Side-chain changes in an antibody Fv modelled against the TIFAB FHA domain

A strand glutamine, met by both hydrogen bonds and an aromatic ring from the antibody, marked the modelled site on the target, the FHA domain of mouse TRAF-interacting protein with FHA domain-containing protein B (TIFAB). All structures were computed, and every binding outcome was a prediction drawn from them, not a measurement.

Target sequence: LLVGRGQNTHLQLQLPQLSRYHLSLEPYLEKGSSLLAFCLKVLTRKSCVWVNGLPLRYLEQVPLGTINRISFS

Starting Fv: VH: EVQLVESGAEVKKPGSSVKVSCKASGDTFRRSSISWVRQAPGQGLEWMGGIIPVVGTANYAQKFQGRVTITADESTSTAYMELSSLRSEDTAVYYCARKPFREFSRRSGHPALDVWGQGTTVTVSS VL: QSALTQPASVSGSLGQSVTISCTGSSSDEDIPYEFSWYQQHPGKAPNLMIYDTNRASGVSNRFSGSKSGNTASLTISGLQAEDEADYYCSSYIGYLDDVFGGGTKLTVL

Here is the predicted structure of the unmutated complex.
């Protein structure tokens, strides 16, 4: 799932501070299991994305919980 | 040990549809997405779309949106690609390939298509 | 969605090195390119050679990948006759949104 300002994203947000492709939600396997979970991966080079208070930069990723707070700079 | 086995060659008339199958060995469907990539004679590789079988989510390249349907049956570990309204330029070899899910890392490398089916030749002629 | 540009052909002599380039669209600096490389011999399915900058399992250390900005490079050293094949770069922006380059035919002289 792509998120950003671009018209070819799955969730398009009309915020001028966002890059065309800002972040993605990507699948991963939880360690030691075959259970599928999702993480947030930062795609923008221009700014930081905060997930539950954790700052993430380009190509960094973090696992998502049940409820997540995502902030843009 | 991981194998993807595709269905046999097809000869089709223009305007018809083709459905190619891709059977995956072992636990592949729980651990991977399946993509479909085609190659016309003398041409390059062209990604058509893919599916995450465990959740049933598919995505398609814009060029094929509306003509391609990708499905998966987890109980038989088989993915399917159906291309409708066939034209002569759809004559190609159709590959399935897997992209493994990775265990989490803060900075992981990108997954790649590491296992490919043998290819299914589809010929569209009058 | 995004084009990847490769040269149509490259050539090199036995024992020498060649480099094949792959460039994403220069008009879209926001595109987060990570690259992989595939080798394809005539009549066969592609084989994964490089993902990111890592060699796939079983791939000779004669093959190496690198990138700078939106350009990836595949370098093949110590060219052998069996290296004569088509080479494709690939990348994706989202997990299920892949793109391939047009391919490069490597001729070994």
């Amino acid at each position: 799932l792509l998120v950003g300002r671009g018209q070819n994203t799955h969730l398009q947000l009309q915020l001028p501070q966002l890059s065309r492709y800002h972040l993605s939600l990507e699948p991963y396997l939880e360690k030691g299991s075959s259970l599928l979970a999702f993480c947030l991966k930062v795609l923008t080079r221009k700014s930081c994305v905060w997930v539950n208070g954790l700052p993430l930069r380009y190509l960094e990723q973090v696992p998502l919980g049940t409820i997540n707070r995502i902030s843009f700079s | 040990e991981v194998q993807l086995v595709e269905s046999g060659a097809e000869v089709k008339k223009p305007g018809s549809s083709v459905k190619v199958s891709c059977k995956a060995s072992g636990d592949t469907f729980r651990r991977s997405s399946i993509s479909w990539v085609r190659q016309a004679p003398g041409q390059g590789l062209e990604w058509m779309g893919g599916i995450i079988p465990v959740v049933g989510t598919a995505n398609y390249a814009q060029k094929f949106q509306g003509r391609v349907t990708i499905t998966a049956d987890e109980s038989t570990s088989t993915a399917y690609m159906e291309l409708s309204s066939l034209r002569s330029e759809d004559t190609a070899v159709y590959y399935c390939a897997r992209k493994p899910f990775r265990e989490f890392s803060r900075r992981s490398g990108h997954p790649a298509l590491d296992v490919w089916g043998q290819g299914t030749t589809v010929t569209v002629s009058s | 969605q995004s084009a990847l540009t490769q040269p149509a052909s490259v050539s090199g002599s036995l024992g020498q090195s060649v480099t094949i380039s792959c460039t994403g669209s220069s008009s879209d600096e926001d595109i987060p390119y990570e690259f992989s490389w595939y080798q394809q011999h005539p009549g066969k399915a592609p084989n994964l050679m490089i993902y990111d900058t890592n060699r796939a399992s079983g791939v000779s250390n004669r093959f190496s990948g690198s990138k700078s900005g939106n350009t990836a490079s595949l370098t093949i050293s110590g060219l052998q006759a069996e290296d004569e094949a088509d080479y494709y770069c690939s990348s994706y922006i989202g997990y299920l949104d892949d793109v391939f380059g047009g391919g490069t035919k490597l001729t070994v002289l």

Antibody residues carry the prefix HC (heavy chain) or LC (light chain), and unprefixed residues belong to the target. Numbering is sequential along each chain. At the start, CDR-H3 lay across that glutamine, Gln61, and the strand from Pro27 to Leu29, while CDR-L1 and CDR-L3 covered Leu2, Tyr21, Leu43 and Tyr58. Each mutant was made from, and compared with, the running best, initially the starting Fv.

(1) The paired changes HC S32G and LC I93F reduced predicted affinity for the target. HC Ser32 in CDR-H1 had no consistent contact, whereas LC Ile93 in CDR-L3 had rested against Leu2 and Tyr21. The mutant could not be placed reliably, so crowding by the ring and loosening of the loop by glycine both remained possible causes. Neither change was kept.

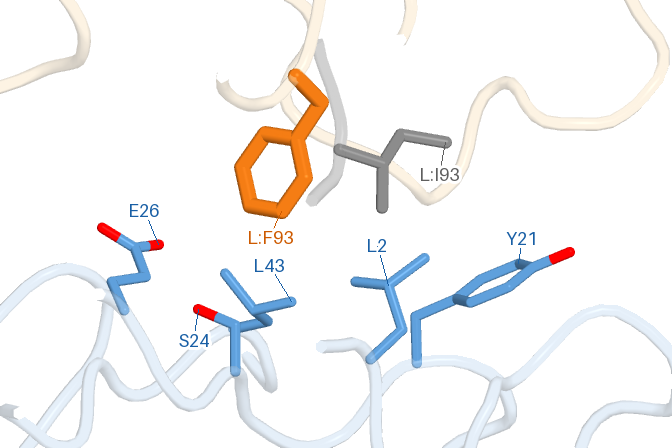
LC I93F, with the old side chain in gray, the new one in orange, and target residues including Leu2, Tyr21 and Leu43 in blue. In every panel, a dashed line is a polar contact in that particular model; only those that persist from model to model count as bonds in the text.

(2) With HC F104Y, predicted binding stayed where it was. This CDR-H3 phenylalanine had nestled among Tyr28, Cys39, Gln61, Val62 and Pro63. Tyrosine kept all but Cys39 and hydrogen-bonded to the Gln61 backbone. Losses elsewhere, including the salt bridge from HC Arg106 to Glu60, may have offset that bond. Phenylalanine was retained.

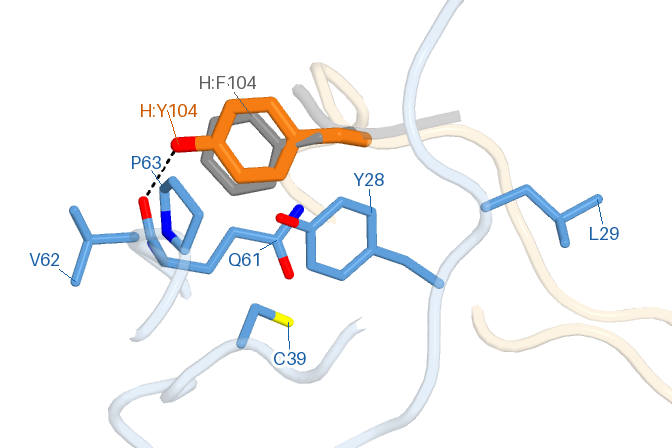
HC F104Y among target Tyr28, Cys39, Gln61, Val62 and Pro63.

(3) For HC R107T, the computed effect on binding was negligible. The CDR-H3 arginine had formed a salt bridge with Glu60 and a hydrogen bond to the Tyr58 backbone, while the shorter threonine only grazed Leu59 and Gln61. The arginine's polar contacts thus appeared dispensable, although the change was not adopted.

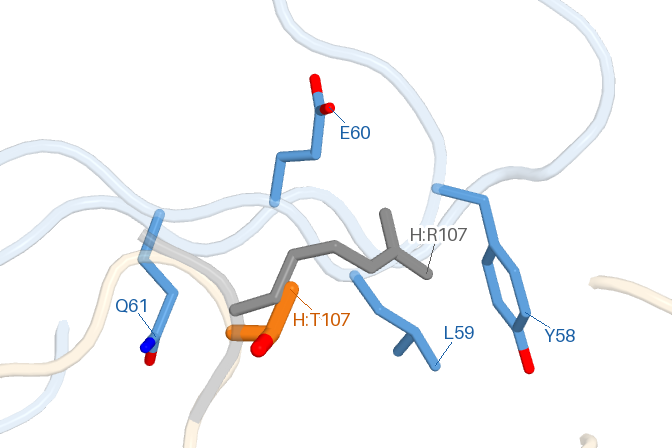
HC R107T beside target Tyr58, Leu59, Glu60 and Gln61.

(4) When HC H110I was made, the Fv was predicted to bind about equally well. The CDR-H3 histidine had only skimmed Lys41, and isoleucine found no lasting partner. The Fv shifted, gaining a salt bridge from HC Arg102 to Glu26 and losing that from HC Arg106 to Glu60, perhaps an even trade. The running best stood.

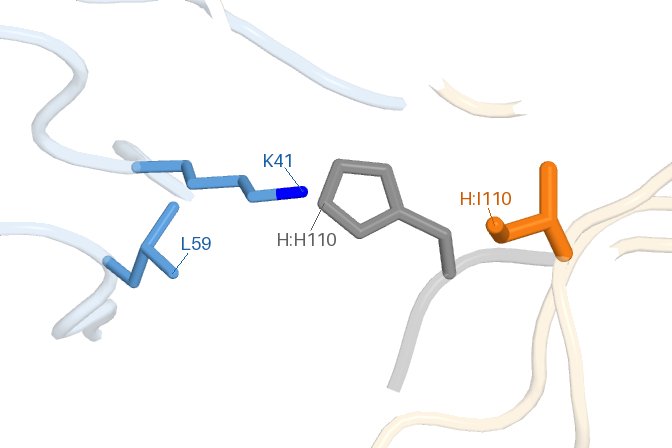
HC H110I with target Lys41 and Leu59.

(5) The LC P32W substitution was neutral with respect to predicted affinity. Proline in CDR-L1 had lain against Leu43 and Tyr58, but tryptophan merely brushed Arg45, and the Fv moved on the target. The large ring evidently added little useful packing and was not carried forward.

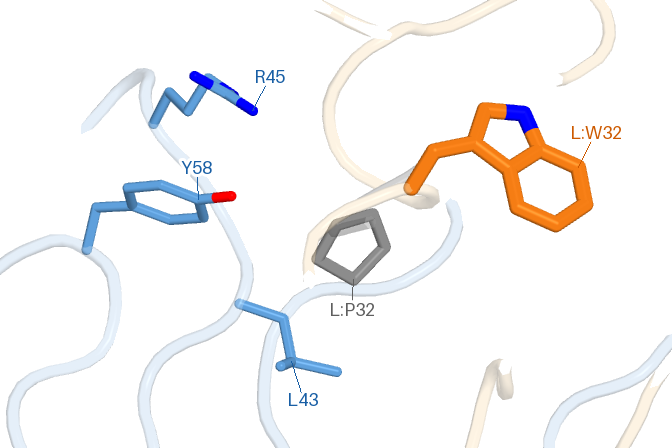
LC P32W with target Leu43, Arg45 and Tyr58.

(6) As for LC P32V with LC I93L, modelled binding remained about level. LC Val32 kept Tyr58 and exchanged Leu43 for Arg45. LC Leu93 made only glancing contact with Leu2 and Leu43, where isoleucine had sat against Leu2 and Tyr21. These aliphatic replacements seemed tolerated, but the pair was set aside.

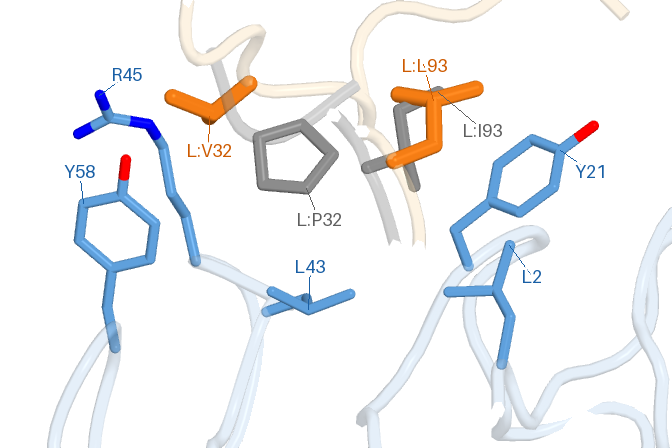
LC P32V and LC I93L with target Leu2, Tyr21, Leu43, Arg45 and Tyr58.

(7) For HC V54W with LC P32M, no clear difference in binding was predicted. HC Val54 in CDR-H2 had covered Leu36, and LC Pro32 had covered Leu43 and Tyr58. No dependable arrangement emerged for the mutant, which left the result doubtful and unexplained by contacts. The starting Fv remained the running best.

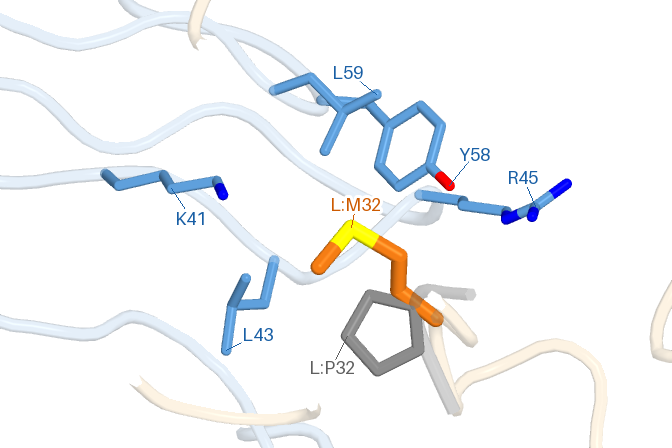
LC P32M with target Leu43, Arg45, Tyr58 and Leu59.

(8) With HC T57I and LC I93L in place, the Fv was predicted to bind better. HC Thr57 in CDR-H2 had lacked a regular partner, and isoleucine lightly touched Phe38. LC Leu93 held on to Leu2 and Tyr21 and also reached Leu43, while HC Arg102 gained polar contacts with Glu26 and Gln61. Fuller coverage of hydrophobic surface was a plausible cause, but neither change could be credited alone, particularly as leucine had sat more loosely in mutant 6. This mutant became the running best.

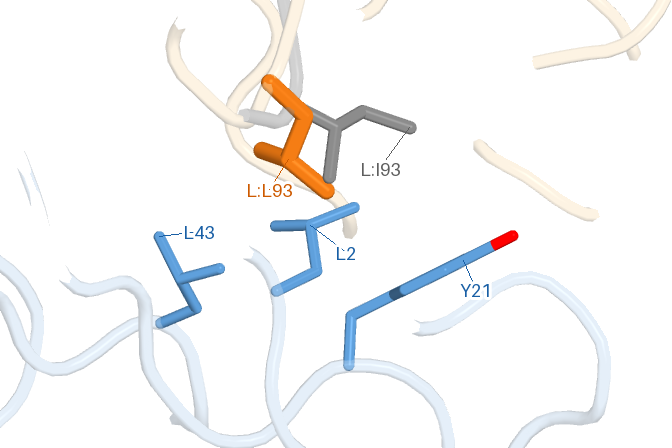
LC I93L with target Leu2, Tyr21 and Leu43.

(9) The LC E34F substitution greatly reduced predicted affinity. In the running best, this CDR-L1 glutamate formed a salt bridge with Lys41. The mutant yielded no trustworthy complex, but a bulky, uncharged ring would presumably have deprived the lysine of its charge partner. Glutamate was retained.

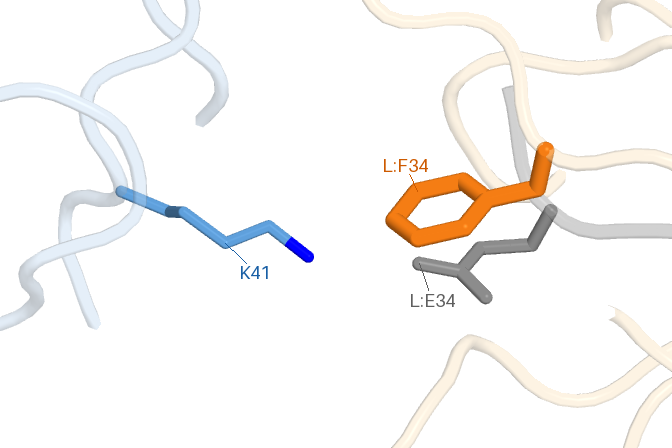
LC E34F with target Lys41.

(10) In the case of LC Y95I, predicted binding improved. Like the tyrosine, isoleucine in CDR-L3 leaned on Pro27, and its backbone now also hydrogen-bonded to Glu26. Elsewhere, HC Ile52 met Phe38 and LC Asp97 met Leu2. The smaller side chain may have let the loops settle closer to the target. It joined HC T57I and LC I93L in the running best.

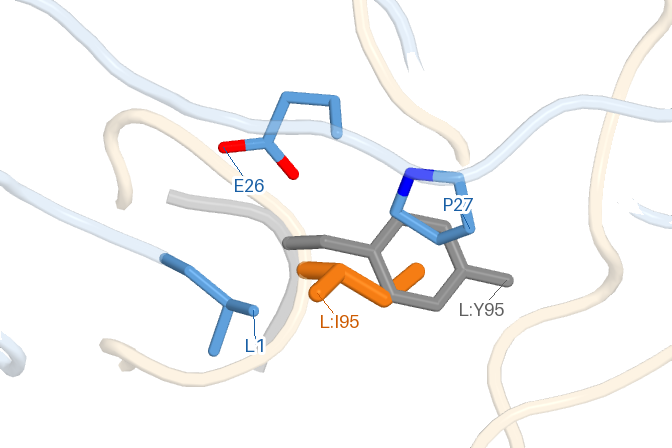
LC Y95I with target Leu1, Glu26 and Pro27.

(11) For HC R102F with HC H110K, both in CDR-H3, the computed effect was a decrease in binding. HC Phe102 preserved the main-chain hydrogen bond with Leu29. HC His110 had by now come to rest against Glu26, and lysine formed a salt bridge there but also approached the like-charged Lys41. LC Leu93 lost Leu43, and LC Ile95 lost its bond to Glu26. Either repulsion or removal of the arginine could have been responsible, and both changes were dropped.

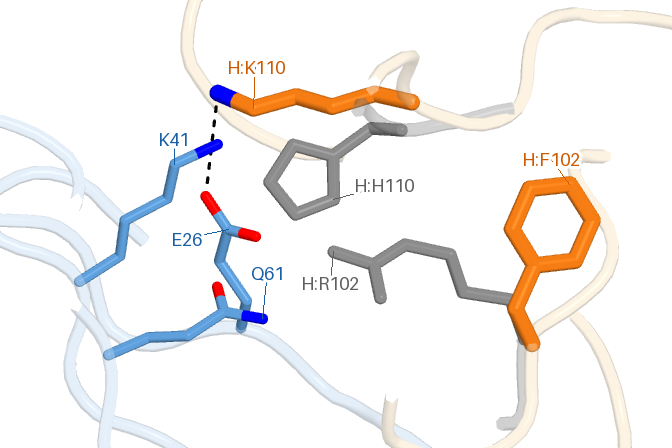
HC R102F and HC H110K with target Glu26, Lys41 and Gln61.

(12) When LC L93F and LC I95Y were made together, the Fv was predicted to bind far worse. LC Leu93 had fitted among Leu2, Tyr21 and Leu43, and LC Ile95 had engaged Glu26 and Pro27. The mutant could not be positioned with confidence. Restoring tyrosine undid the gain of mutant 10, and the size of the loss, together with mutant 1, suggested that phenylalanine was also too bulky for its patch. The pair was discarded.

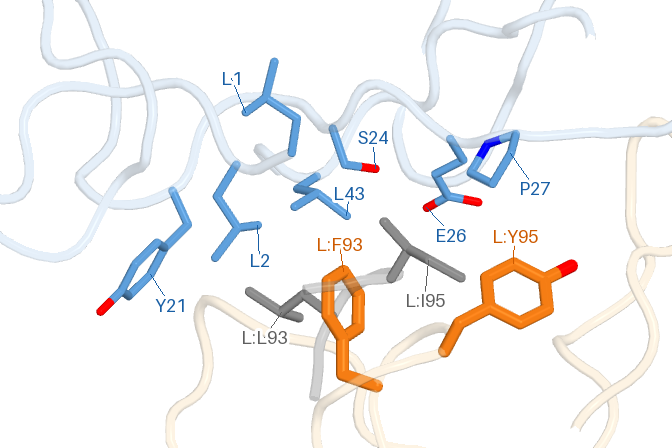
LC L93F and LC I95Y with target Leu2, Tyr21, Glu26, Pro27 and Leu43.

(13) The HC R31V substitution left predicted affinity essentially unaltered. Valine in CDR-H1 lay against Leu29 as arginine had, implying that this contact needed hydrocarbon surface more than charge. The change was not kept.

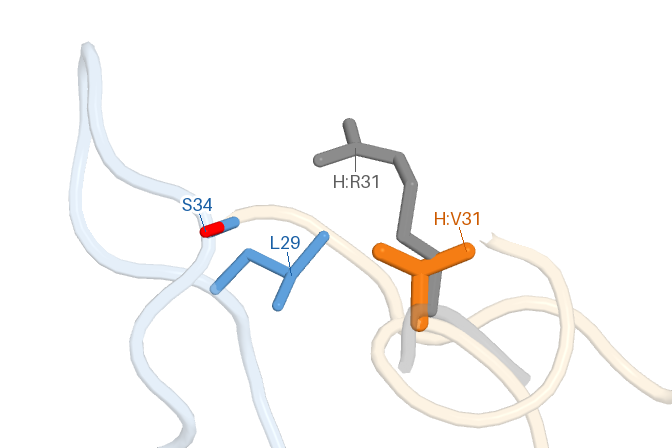
HC R31V with target Leu29 and Ser34.

(14) When it came to HC F101L with HC R106Y, modelled binding fell sharply. In CDR-H3, HC Phe101 had spanned Pro27, Leu29 and Leu36, and the HC Arg106 backbone had bonded to Gln61. Leucine may have underfilled that hydrophobic surface, or tyrosine may have disturbed the loop. With no reliable structure and neither change tested singly, the cause stayed open, and both were rejected.

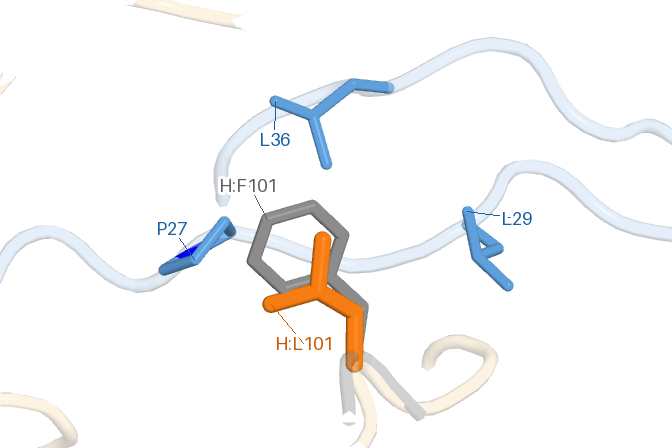
HC F101L with target Pro27, Leu29 and Leu36.

(15) For LC P32V alone, the prediction was no appreciable difference in binding. Proline had contacted Leu43, Tyr58 and Leu59, of which valine kept only Tyr58. A salt bridge from HC Arg107 to Glu60 and a hydrogen bond from HC Ser108 to Gln61 appeared and may have compensated. Proline stayed.

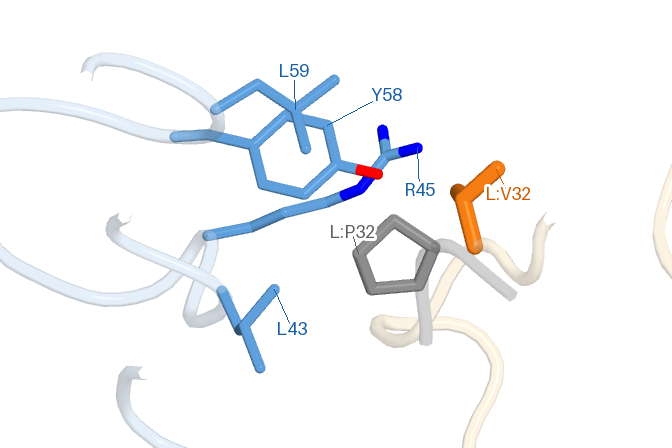
LC P32V with target Leu43, Tyr58 and Leu59.

(16) With LC G94Y introduced, the Fv was expected to bind less well. The CDR-L3 glycine had scarcely reached Glu26, whereas tyrosine pressed against Leu2 and His10 and hydrogen-bonded to the latter. However, HC Ile52 and HC Val55 lost Phe38, and HC Ile57 lost a contact with Leu1. The new ring seemed to gain its contacts at the expense of CDR-H2 packing, and glycine was retained.

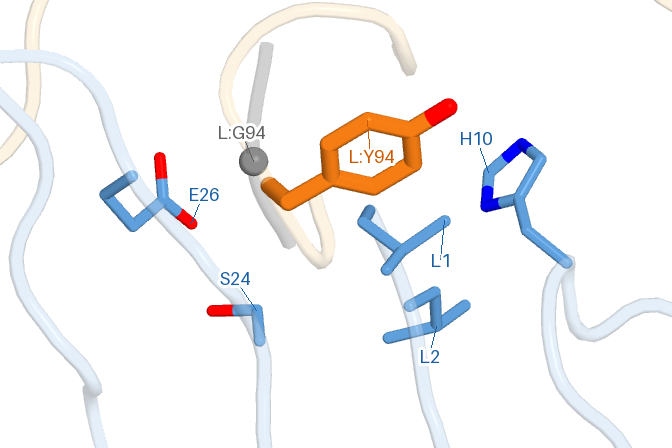
LC G94Y with target Leu1, Leu2, His10 and Glu26.

(17) The HC H110Q substitution slightly enhanced predicted affinity. Glutamine lay against Glu26 just as histidine had, so the contacts did not explain the gain. An uncharged polar side chain might suit a position near both Glu26 and Lys41, a reading compatible with mutants 4 and 11. The change entered the running best.

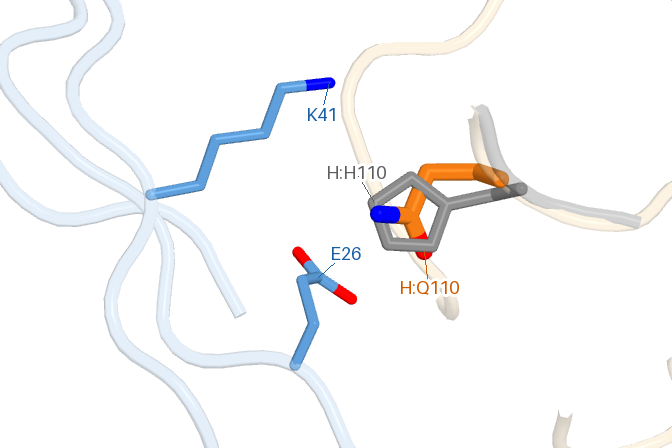
HC H110Q with target Glu26 and Lys41.

(18) With HC S108N, predicted binding held steady. Both serine and asparagine at this CDR-H3 position bonded to Gln61 through the main chain, which probably made the side chain less important. HC Asn59 and LC Leu96 gained contacts with His10, while HC Arg31 lost Leu29. Serine was retained.

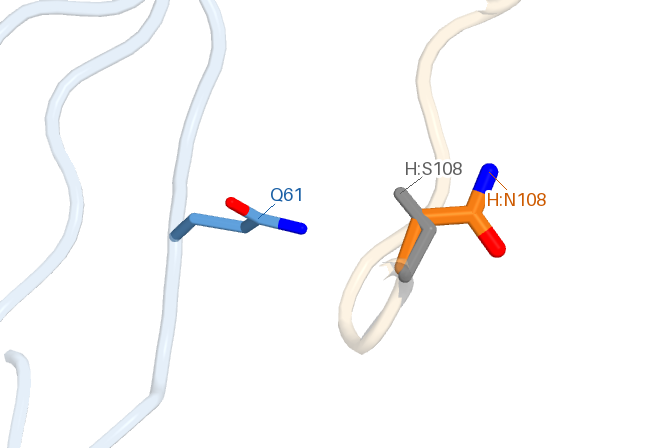
HC S108N with target Gln61.

The best design overall was mutant 17, carrying HC T57I, HC H110Q, LC I93L and LC Y95I. It was predicted to bind far better than the starting Fv, and its interface was modelled with moderate confidence.

Final Fv: VH: EVQLVESGAEVKKPGSSVKVSCKASGDTFRRSSISWVRQAPGQGLEWMGGIIPVVGIANYAQKFQGRVTITADESTSTAYMELSSLRSEDTAVYYCARKPFREFSRRSGQPALDVWGQGTTVTVSS VL: QSALTQPASVSGSLGQSVTISCTGSSSDEDIPYEFSWYQQHPGKAPNLMIYDTNRASGVSNRFSGSKSGNTASLTISGLQAEDEADYYCSSYLGILDDVFGGGTKLTVL

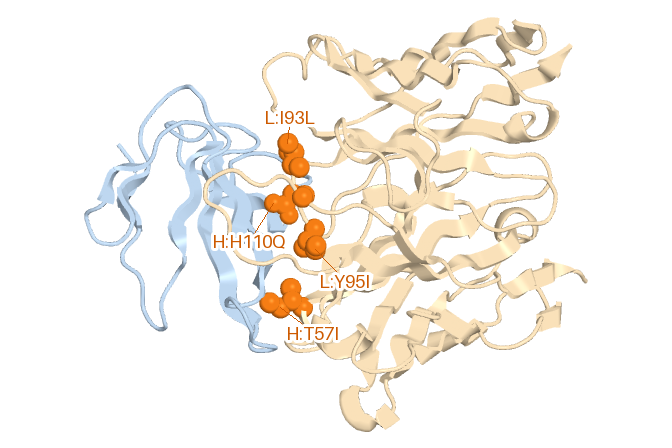
The final complex, with the target in pale blue, the Fv in pale orange and the side chains that differ from the start as orange spheres.

Taken together, the predictions favored medium-sized aliphatic side chains over the target's hydrophobic patches: LC Leu93 against Leu2, Tyr21 and Leu43, LC Ile95 against Pro27, and HC Ile57 against Leu1, with neighboring CDR-H2 residues covering Leu36 and Phe38. Of these changes, only the one giving LC Ile95 was tested singly. They also favored acidic LC Glu34 opposite Lys41 and, slightly, neutral HC Gln110 beside Glu26. CDR-H3 carried much of the remaining interface through main-chain bonds to Leu29 and Gln61 and the rings of HC Phe101 and HC Phe104, the latter replaceable by tyrosine. HC Arg31, HC Arg107, HC Ser108 and LC Pro32 accepted changes without predicted benefit. The predictions disfavored aromatic bulk at LC positions 93 to 95 and a hydrophobic ring in place of LC Glu34. Less certainly, because the changes came in pairs, they also disfavored a smaller side chain at HC position 101 and a positive charge next to Lys41.